# Editing a minibinder against ribosomal protein uL11

The target is large ribosomal subunit protein uL11.

Target sequence: MPPKKKKVTGLIKLQIQAGAANPAPPVGPALGQHGVNIMEFCKAYNAATESQRGWVIPVEITVYEDRSFTFITKTPPAAKMILKAAGVEKGSGEPHKTKVAKITRDQVREIATTKMPDLNANDLDQAEKIIAGTARSMGVTVEG

Starting binder: QYYEYLKSSPDVRRQFEAVEAKYNRKDDRAYDALLAEIRRIEREIGDSDEARRERLIQRAREDFVAAQFRFYEQMEAEFAEILRAAQ

In silico complex, binder last:
Amino acid sequence: MPPKKKKVTGLIKLQIQAGAANPAPPVGPALGQHGVNIMEFCKAYNAATESQRGWVIPVEITVYEDRSFTFITKTPPAAKMILKAAGVEKGSGEPHKTKVAKITRDQVREIATTKMPDLNANDLDQAEKIIAGTARSMGVTVEG
Amino acid sequence: QYYEYLKSSPDVRRQFEAVEAKYNRKDDRAYDALLAEIRRIEREIGDSDEARRERLIQRAREDFVAAQFRFYEQMEAEFAEILRAAQ
């Protein structure tokens, strides 16, 4: 028997603090208008984003005719992850002249691992090169 | 508060799960009531006054969202009491 596919009845795009979803506006009304069990969504979202606390995470929520949902989350932009790891608020306006911070190879690897789902990289080594390149373009030196 | 119960004893975890199940049942019943109300509106108004039908359906959806918000607040209050009683 072929598998049955549920009909999509809604697509919701929100930005929610990782681990901190709750039904306050705009989250609750956006979801409840589509019949989503808001408590179930908050539980699932907070569990899925626990490791990314401190970030505002974009989420795309697909709602189906039986009120069930799926969602995907995106990782924070690599530039913001680099700034956080480096402990600065801004990159350099002149990255070739003025370096504003340093990060380690281990920090680059950690960021690359987290960003892998969003990067066009075939392996972690390629992902690391992409992250290191982004850091250098912002005036952040990669040590080691 | 969600992560607090993960650190708690198995007894606290069972209590959290019971509270979650209680409020999920309340949400299911409220959703069923919403669907029944929408079907009633559609039967009584039909296509002859589409604007009124849409306003009434939207009102019913807003009432459902308000109920969901109350359920969440009540659920969180019960979680807080479980944690207080455990400490």

All structures and outcomes here come from computation, so affinities are predictions rather than measurements.

## 1. Q1S

Q1S leaves predicted affinity about the same. At the binder's N-terminus, Q1 has no stable contact with the target, and serine only grazes target E50 and R53. Such a loose end probably contributes little with either side chain. The starting design remains the parent, the design on which the next edits are made.

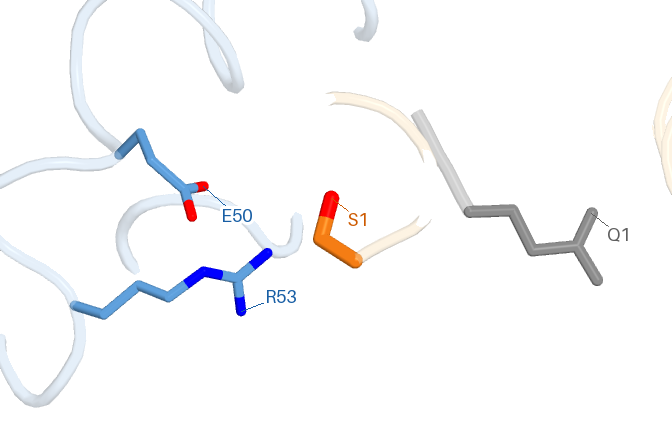
Q1S near target E50 and R53, with the old binder overlaid on the new pose, the old side chain gray, the new one orange and target residues blue. Here and below, any dashes link polar atoms that lie close in one sampled model; only those that persist from model to model count as bonds in the text.

## 2. F64W and Q68Y

Together, F64W and Q68Y sharply decrease predicted affinity, and the variant cannot be placed reliably on the target. In the parent's third helix, F64 skims target G32, G35 and R67, while Q68 hydrogen-bonds to the backbone of target V36 and rests against I38. Larger rings may crowd this close approach, and tyrosine lacks glutamine's amide. Neither edit can be blamed individually, and both are dropped.

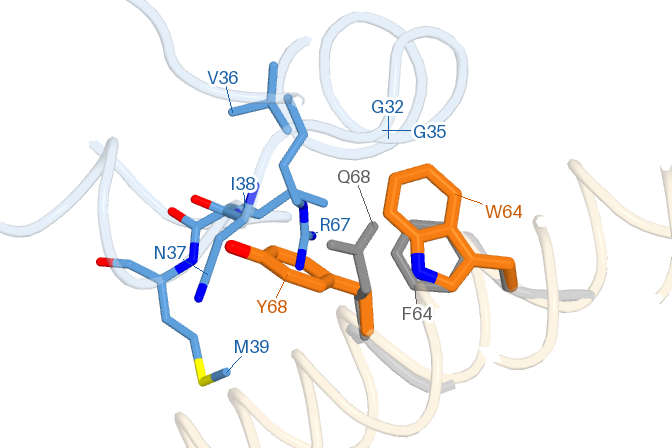
F64W and Q68Y, overlaid on the parent's pose, near target G32, G35, V36, I38 and R67.

## 3. F64T and V65F

Predicted affinity decreases steeply with F64T and V65F, leaving no dependable pose. The edits remove the ring at binder position 64 and add one next door, where V65 sits against target P29 and G32. Glycine lets a neighboring helix come very close, so phenylalanine may not fit, though the loss of F64 could equally be responsible. The parent is unchanged.

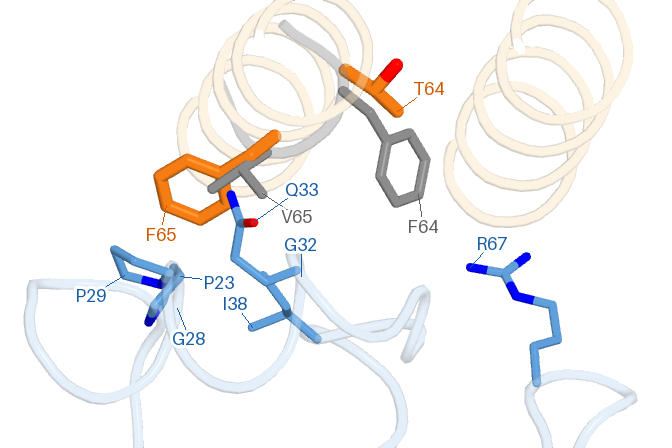
F64T and V65F, overlaid on the parent's pose, near target P29, G32 and R67.

## 4. Q68D

Q68D alone brings a large decrease in predicted affinity, and the binding pose becomes uncertain. Aspartate is shorter than glutamine, carries a negative charge and normally cannot donate a hydrogen bond from its side chain. It is probably a poor way to reach the backbone of target V36 or to cover the nonpolar I38. The binder keeps Q68.

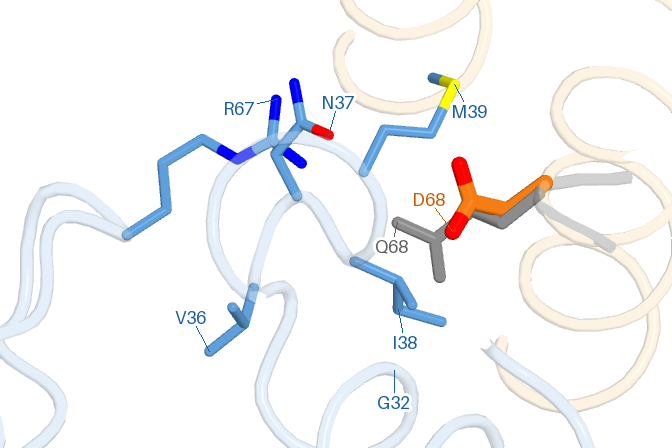
Q68D, overlaid on the parent's pose, near target V36, N37 and I38.

## 5. Y3L and D27N

With Y3L and D27N, predicted affinity decreases greatly and no convincing pose emerges. Binder Y3, in the first helix, lies against target E50. D27, in the second, touches and hydrogen-bonds to target N37 and forms a salt bridge with R67. Asparagine preserves the shape but removes the charge, making the salt bridge a plausible cause, although this pair does not isolate it. Both edits are discarded.

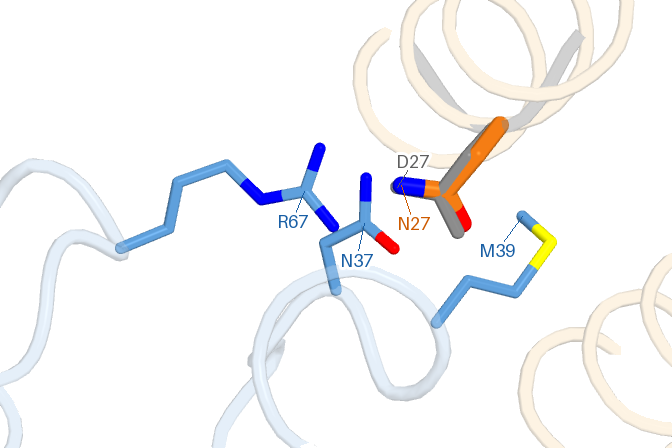
D27N, overlaid on the parent's pose, near target N37, M39 and R67.

## 6. E20W

E20W decreases predicted affinity by a wide margin, and the model no longer settles on a pose. In the binder's second helix, E20 lies along target K43 and pairs with its positive charge. Tryptophan supplies bulk but no negative charge, and either difference could unsettle this site. E20 stays.

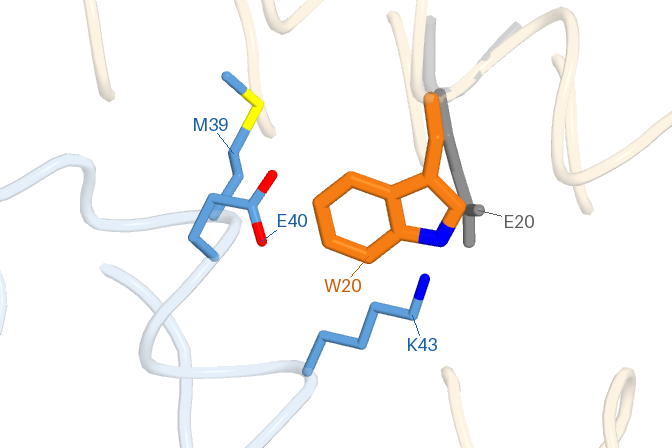
E20W beside target M39, E40 and K43.

## 7. F64K

For F64K, predicted affinity decreases heavily, with no trustworthy placement of the binder. This single edit shows that position 64 matters despite its faint contacts with target G32, G35 and R67. Lysine could be repelled by R67, and the phenyl ring may also help hold the binder's helices in shape. The parent retains F64.

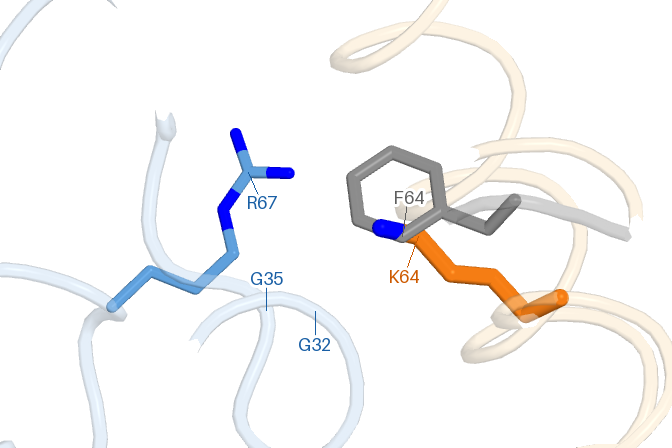
F64K beside target G32, G35 and R67.

## 8. V65T

V65T increases predicted affinity. Threonine has nearly the same branched shape as valine, with a hydroxyl replacing one methyl. It still fits against target G32, while the contact with P29 is no longer seen. A small, more polar group may suit this exposed stretch of target backbone, but no new hydrogen bond appears, and the contacts do not explain the gain. This variant becomes the parent.

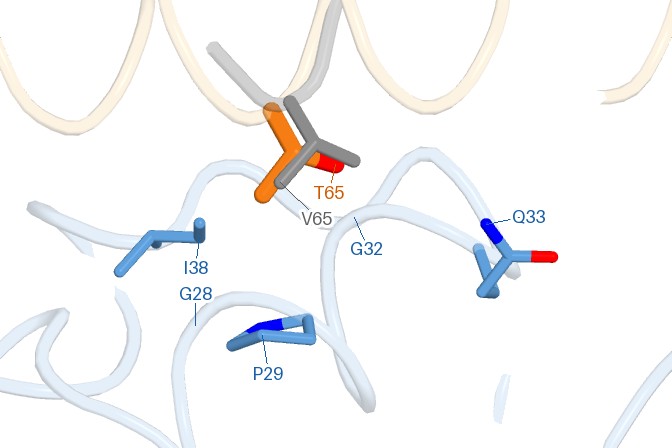
V65T beside target P29, G32 and Q33.

## 9. Y3F

Predicted affinity holds steady with Y3F. In this parent, binder Y3 makes no lasting contact with the target, and neither does its replacement. Removing the hydroxyl therefore appears to cost little. The edit is not carried forward.

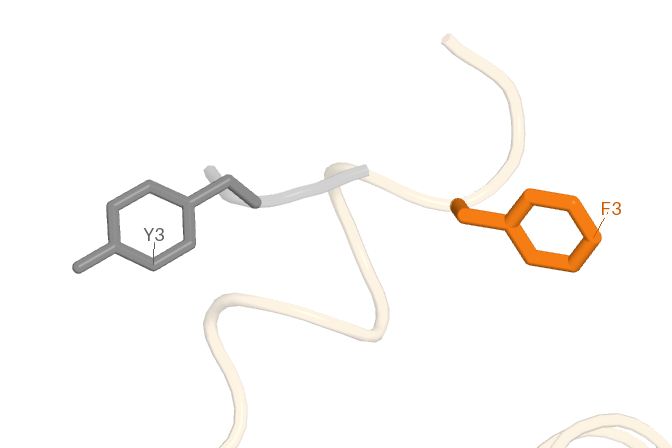
Y3F, with the old binder overlaid on the new pose and no target residue near enough to show.

## 10. F69I and E73W

Combining F69I and E73W increases predicted affinity. The two positions lie a turn apart on the binder's third helix. Isoleucine maintains the contact that F69 makes with target P23. E73 has no consistent target contact, whereas tryptophan lies against target N22 and P23. Binder Y72 also gains a contact with target C42.

A broad aromatic ring is a good partner for proline, and the smaller isoleucine may leave it room to settle. The gain belongs to the pair, since neither edit is tested alone. Both join V65T in the new parent.

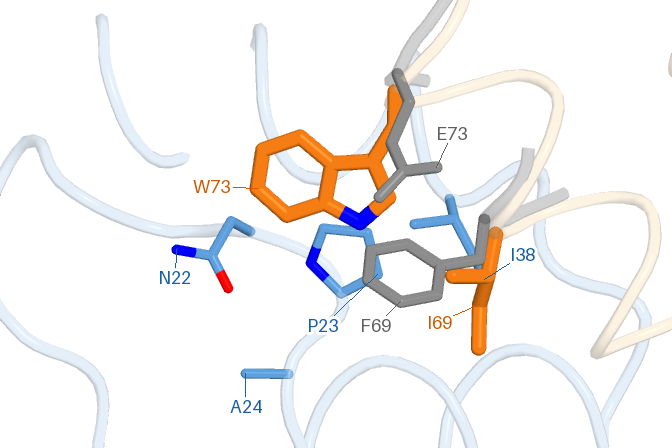
F69I and E73W beside target N22, P23, A24 and I38.

## 11. Y23F

Y23F makes no appreciable difference to predicted affinity. With or without its hydroxyl, this ring on the binder's second helix rests on target M39. Methionine's flexible, nonpolar side chain suits aromatic neighbors, so the ring is probably the useful part. The parent keeps Y23.

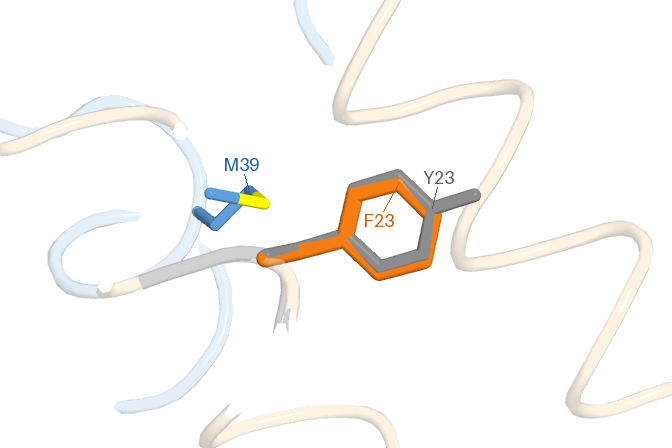
Y23F beside target M39.

## 12. Q68Y and I69V

A severe decrease in predicted affinity follows Q68Y and I69V, and the pose is unresolved. Binder Q68 again gives up the amide that bonds to the backbone of target V36, while valine shortens the side chain facing target P23. Given the result for Q68D, replacing glutamine is the likelier cause, though I69V may contribute. Neither edit is retained.

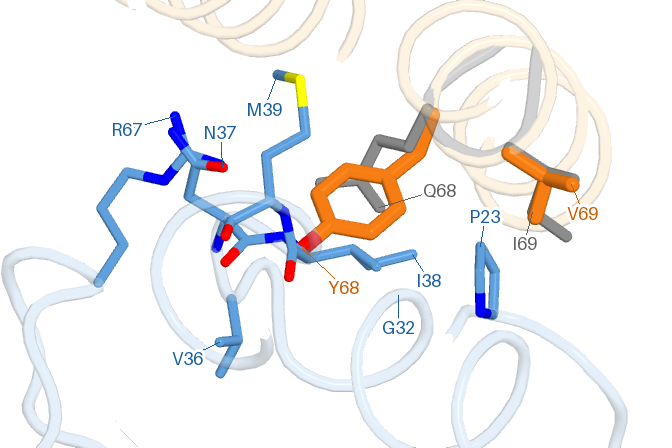
Q68Y and I69V, overlaid on the parent's pose, near target P23, V36 and I38.

## 13. Y2G

With Y2G, predicted affinity is essentially unchanged. Binder Y2, at the start of the first helix, leans on target K43, and glycine loses that contact entirely. The contact seems dispensable, perhaps because binder E20 also engages K43. The parent stays as it is.

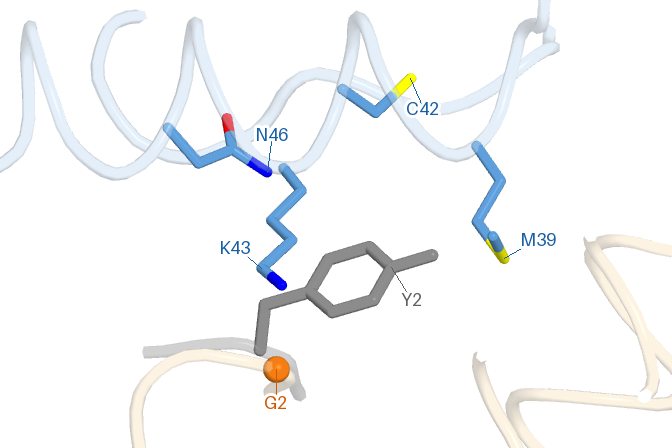
Y2G near target K43 and N46.

## 14. E20V and F64T

E20V with F64T decreases predicted affinity drastically, leaving the binder without a reliable pose. Valine cannot form the salt bridge with target K43, and threonine removes the ring that, in this parent, sits against target G35. Each position has already proved sensitive to a single edit, so either could account for the loss. Both edits are set aside.

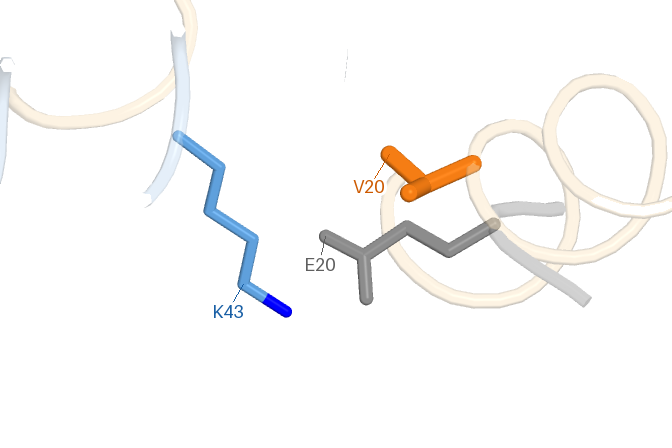
E20V beside target K43.

## 15. Y5S

Y5S keeps predicted affinity level with the parent's. Neither tyrosine nor serine at this first-helix position holds a contact with the target. Binder N24 picks up a contact with target M39, but without evident benefit, so the edit is not adopted.

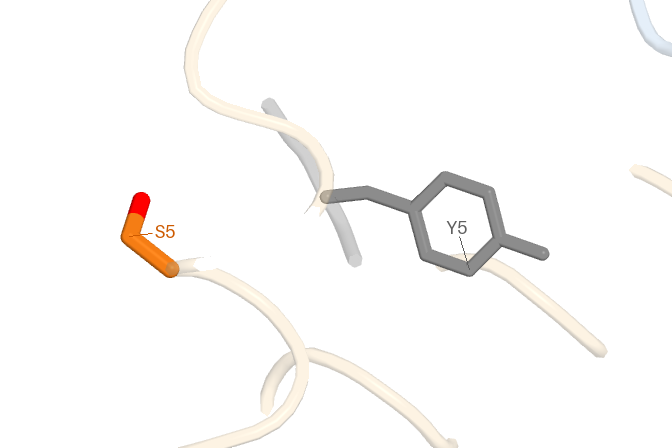
Y5S, with the old binder overlaid on the new pose and no target residue within drawing range.

## 16. Y3F and M75S

Predicted affinity scarcely moves with Y3F and M75S. In this parent, binder Y3 touches and hydrogen-bonds to target E50, whereas phenylalanine only brushes N46 and E50. On the third helix, serine barely reaches target M39, which M75 covers. The hydrogen bond from binder D27 to target N37 and the contact of binder F64 with target G35 also disappear.

The contacts do not explain why these losses cost so little, though the other binder side chains around target M39 may suffice. The parent is kept.

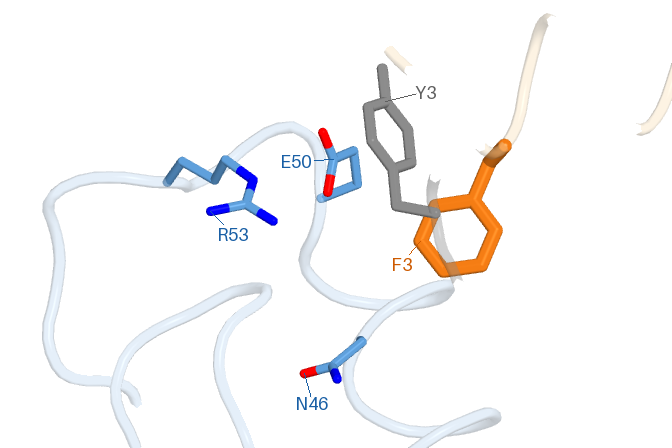
Y3F near target N46, E50 and R53.

## 17. E20D

E20D yields much the same predicted affinity. The shorter aspartate preserves the salt bridge with target K43, although it no longer lies along that side chain and comes close to the like-charged target E40. Set beside the tryptophan and valine variants, this suggests that negative charge matters more than length at binder position 20. E20 remains in the parent.

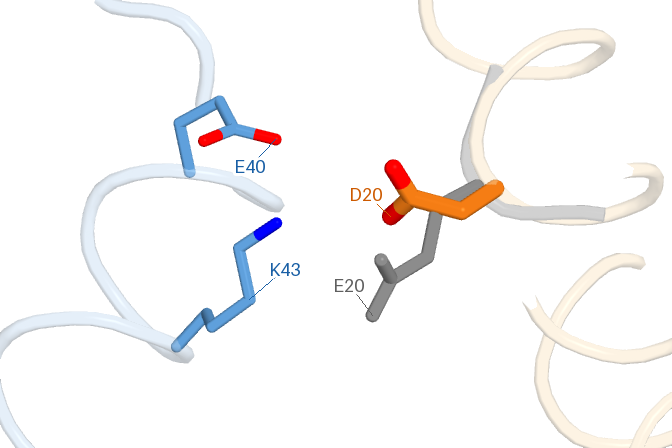
E20D beside target E40 and K43.

## 18. T65Y

T65Y causes a large decrease in predicted affinity. Threonine fits against target G32, but tyrosine makes only glancing contact. Binder Q58 loses its hydrogen bond to target Q33, and binder W73 loses its contact with target N22. These losses on either side of the edit suggest that the ring displaces the third helix, consistent with the earlier variant containing V65F. The edit is rejected.

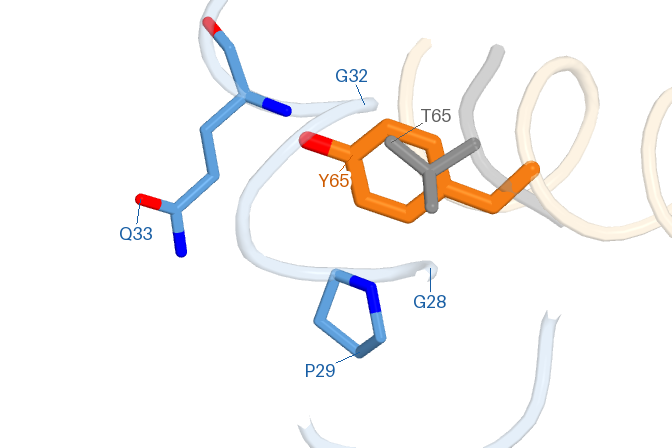
T65Y beside target P29, G32 and Q33.

## What the predictions favor

The best design is variant 10, which carries V65T, F69I and E73W. Its predicted affinity is far higher than the starting binder's, and its interface is modelled with confidence.

Final binder: QYYEYLKSSPDVRRQFEAVEAKYNRKDDRAYDALLAEIRRIEREIGDSDEARRERLIQRAREDFTAAQIRFYWQMEAEFAEILRAAQ

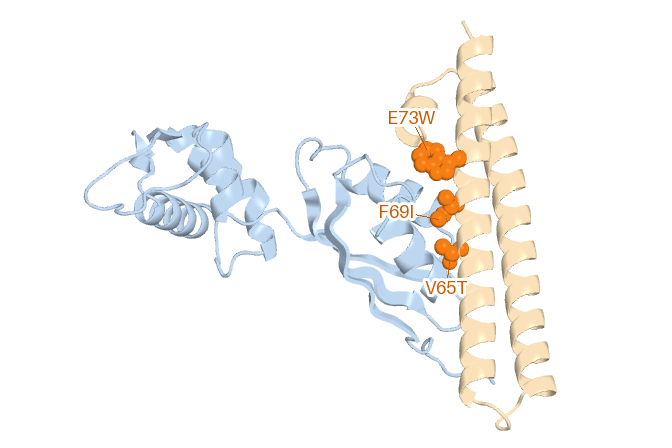
The final complex, with the target pale blue, the binder pale orange and the side chains that differ from the start shown as orange spheres.

On the binder's third helix, the predictions favor phenylalanine at 64 against target G35, a small residue at 65 against G32, with threonine preferred to valine, and glutamine at 68 to bond with the V36 backbone. Binder I69 and W73 together suit the target's N22–P23 loop. Binder Y72, never edited, reaches that loop as well as target M39 and C42, and hydrogen-bonds to the A21 backbone.

On the second helix, they favor an acidic residue at 20 for target K43, and accept either tyrosine or phenylalanine at 23 over M39. Binder D27 and D28 pair with target R67, and N24 hydrogen-bonds to N37 and E40, though none of these is tested alone. Binder positions 1, 2, 3, 5 and 75 tolerate the edits that leave the pose intact, with Y3L unresolved because it accompanies D27N.

The predictions argue against bulky rings at binder position 65, replacing F64 or Q68, and removing the negative charge at 20 or, less certainly, at 27.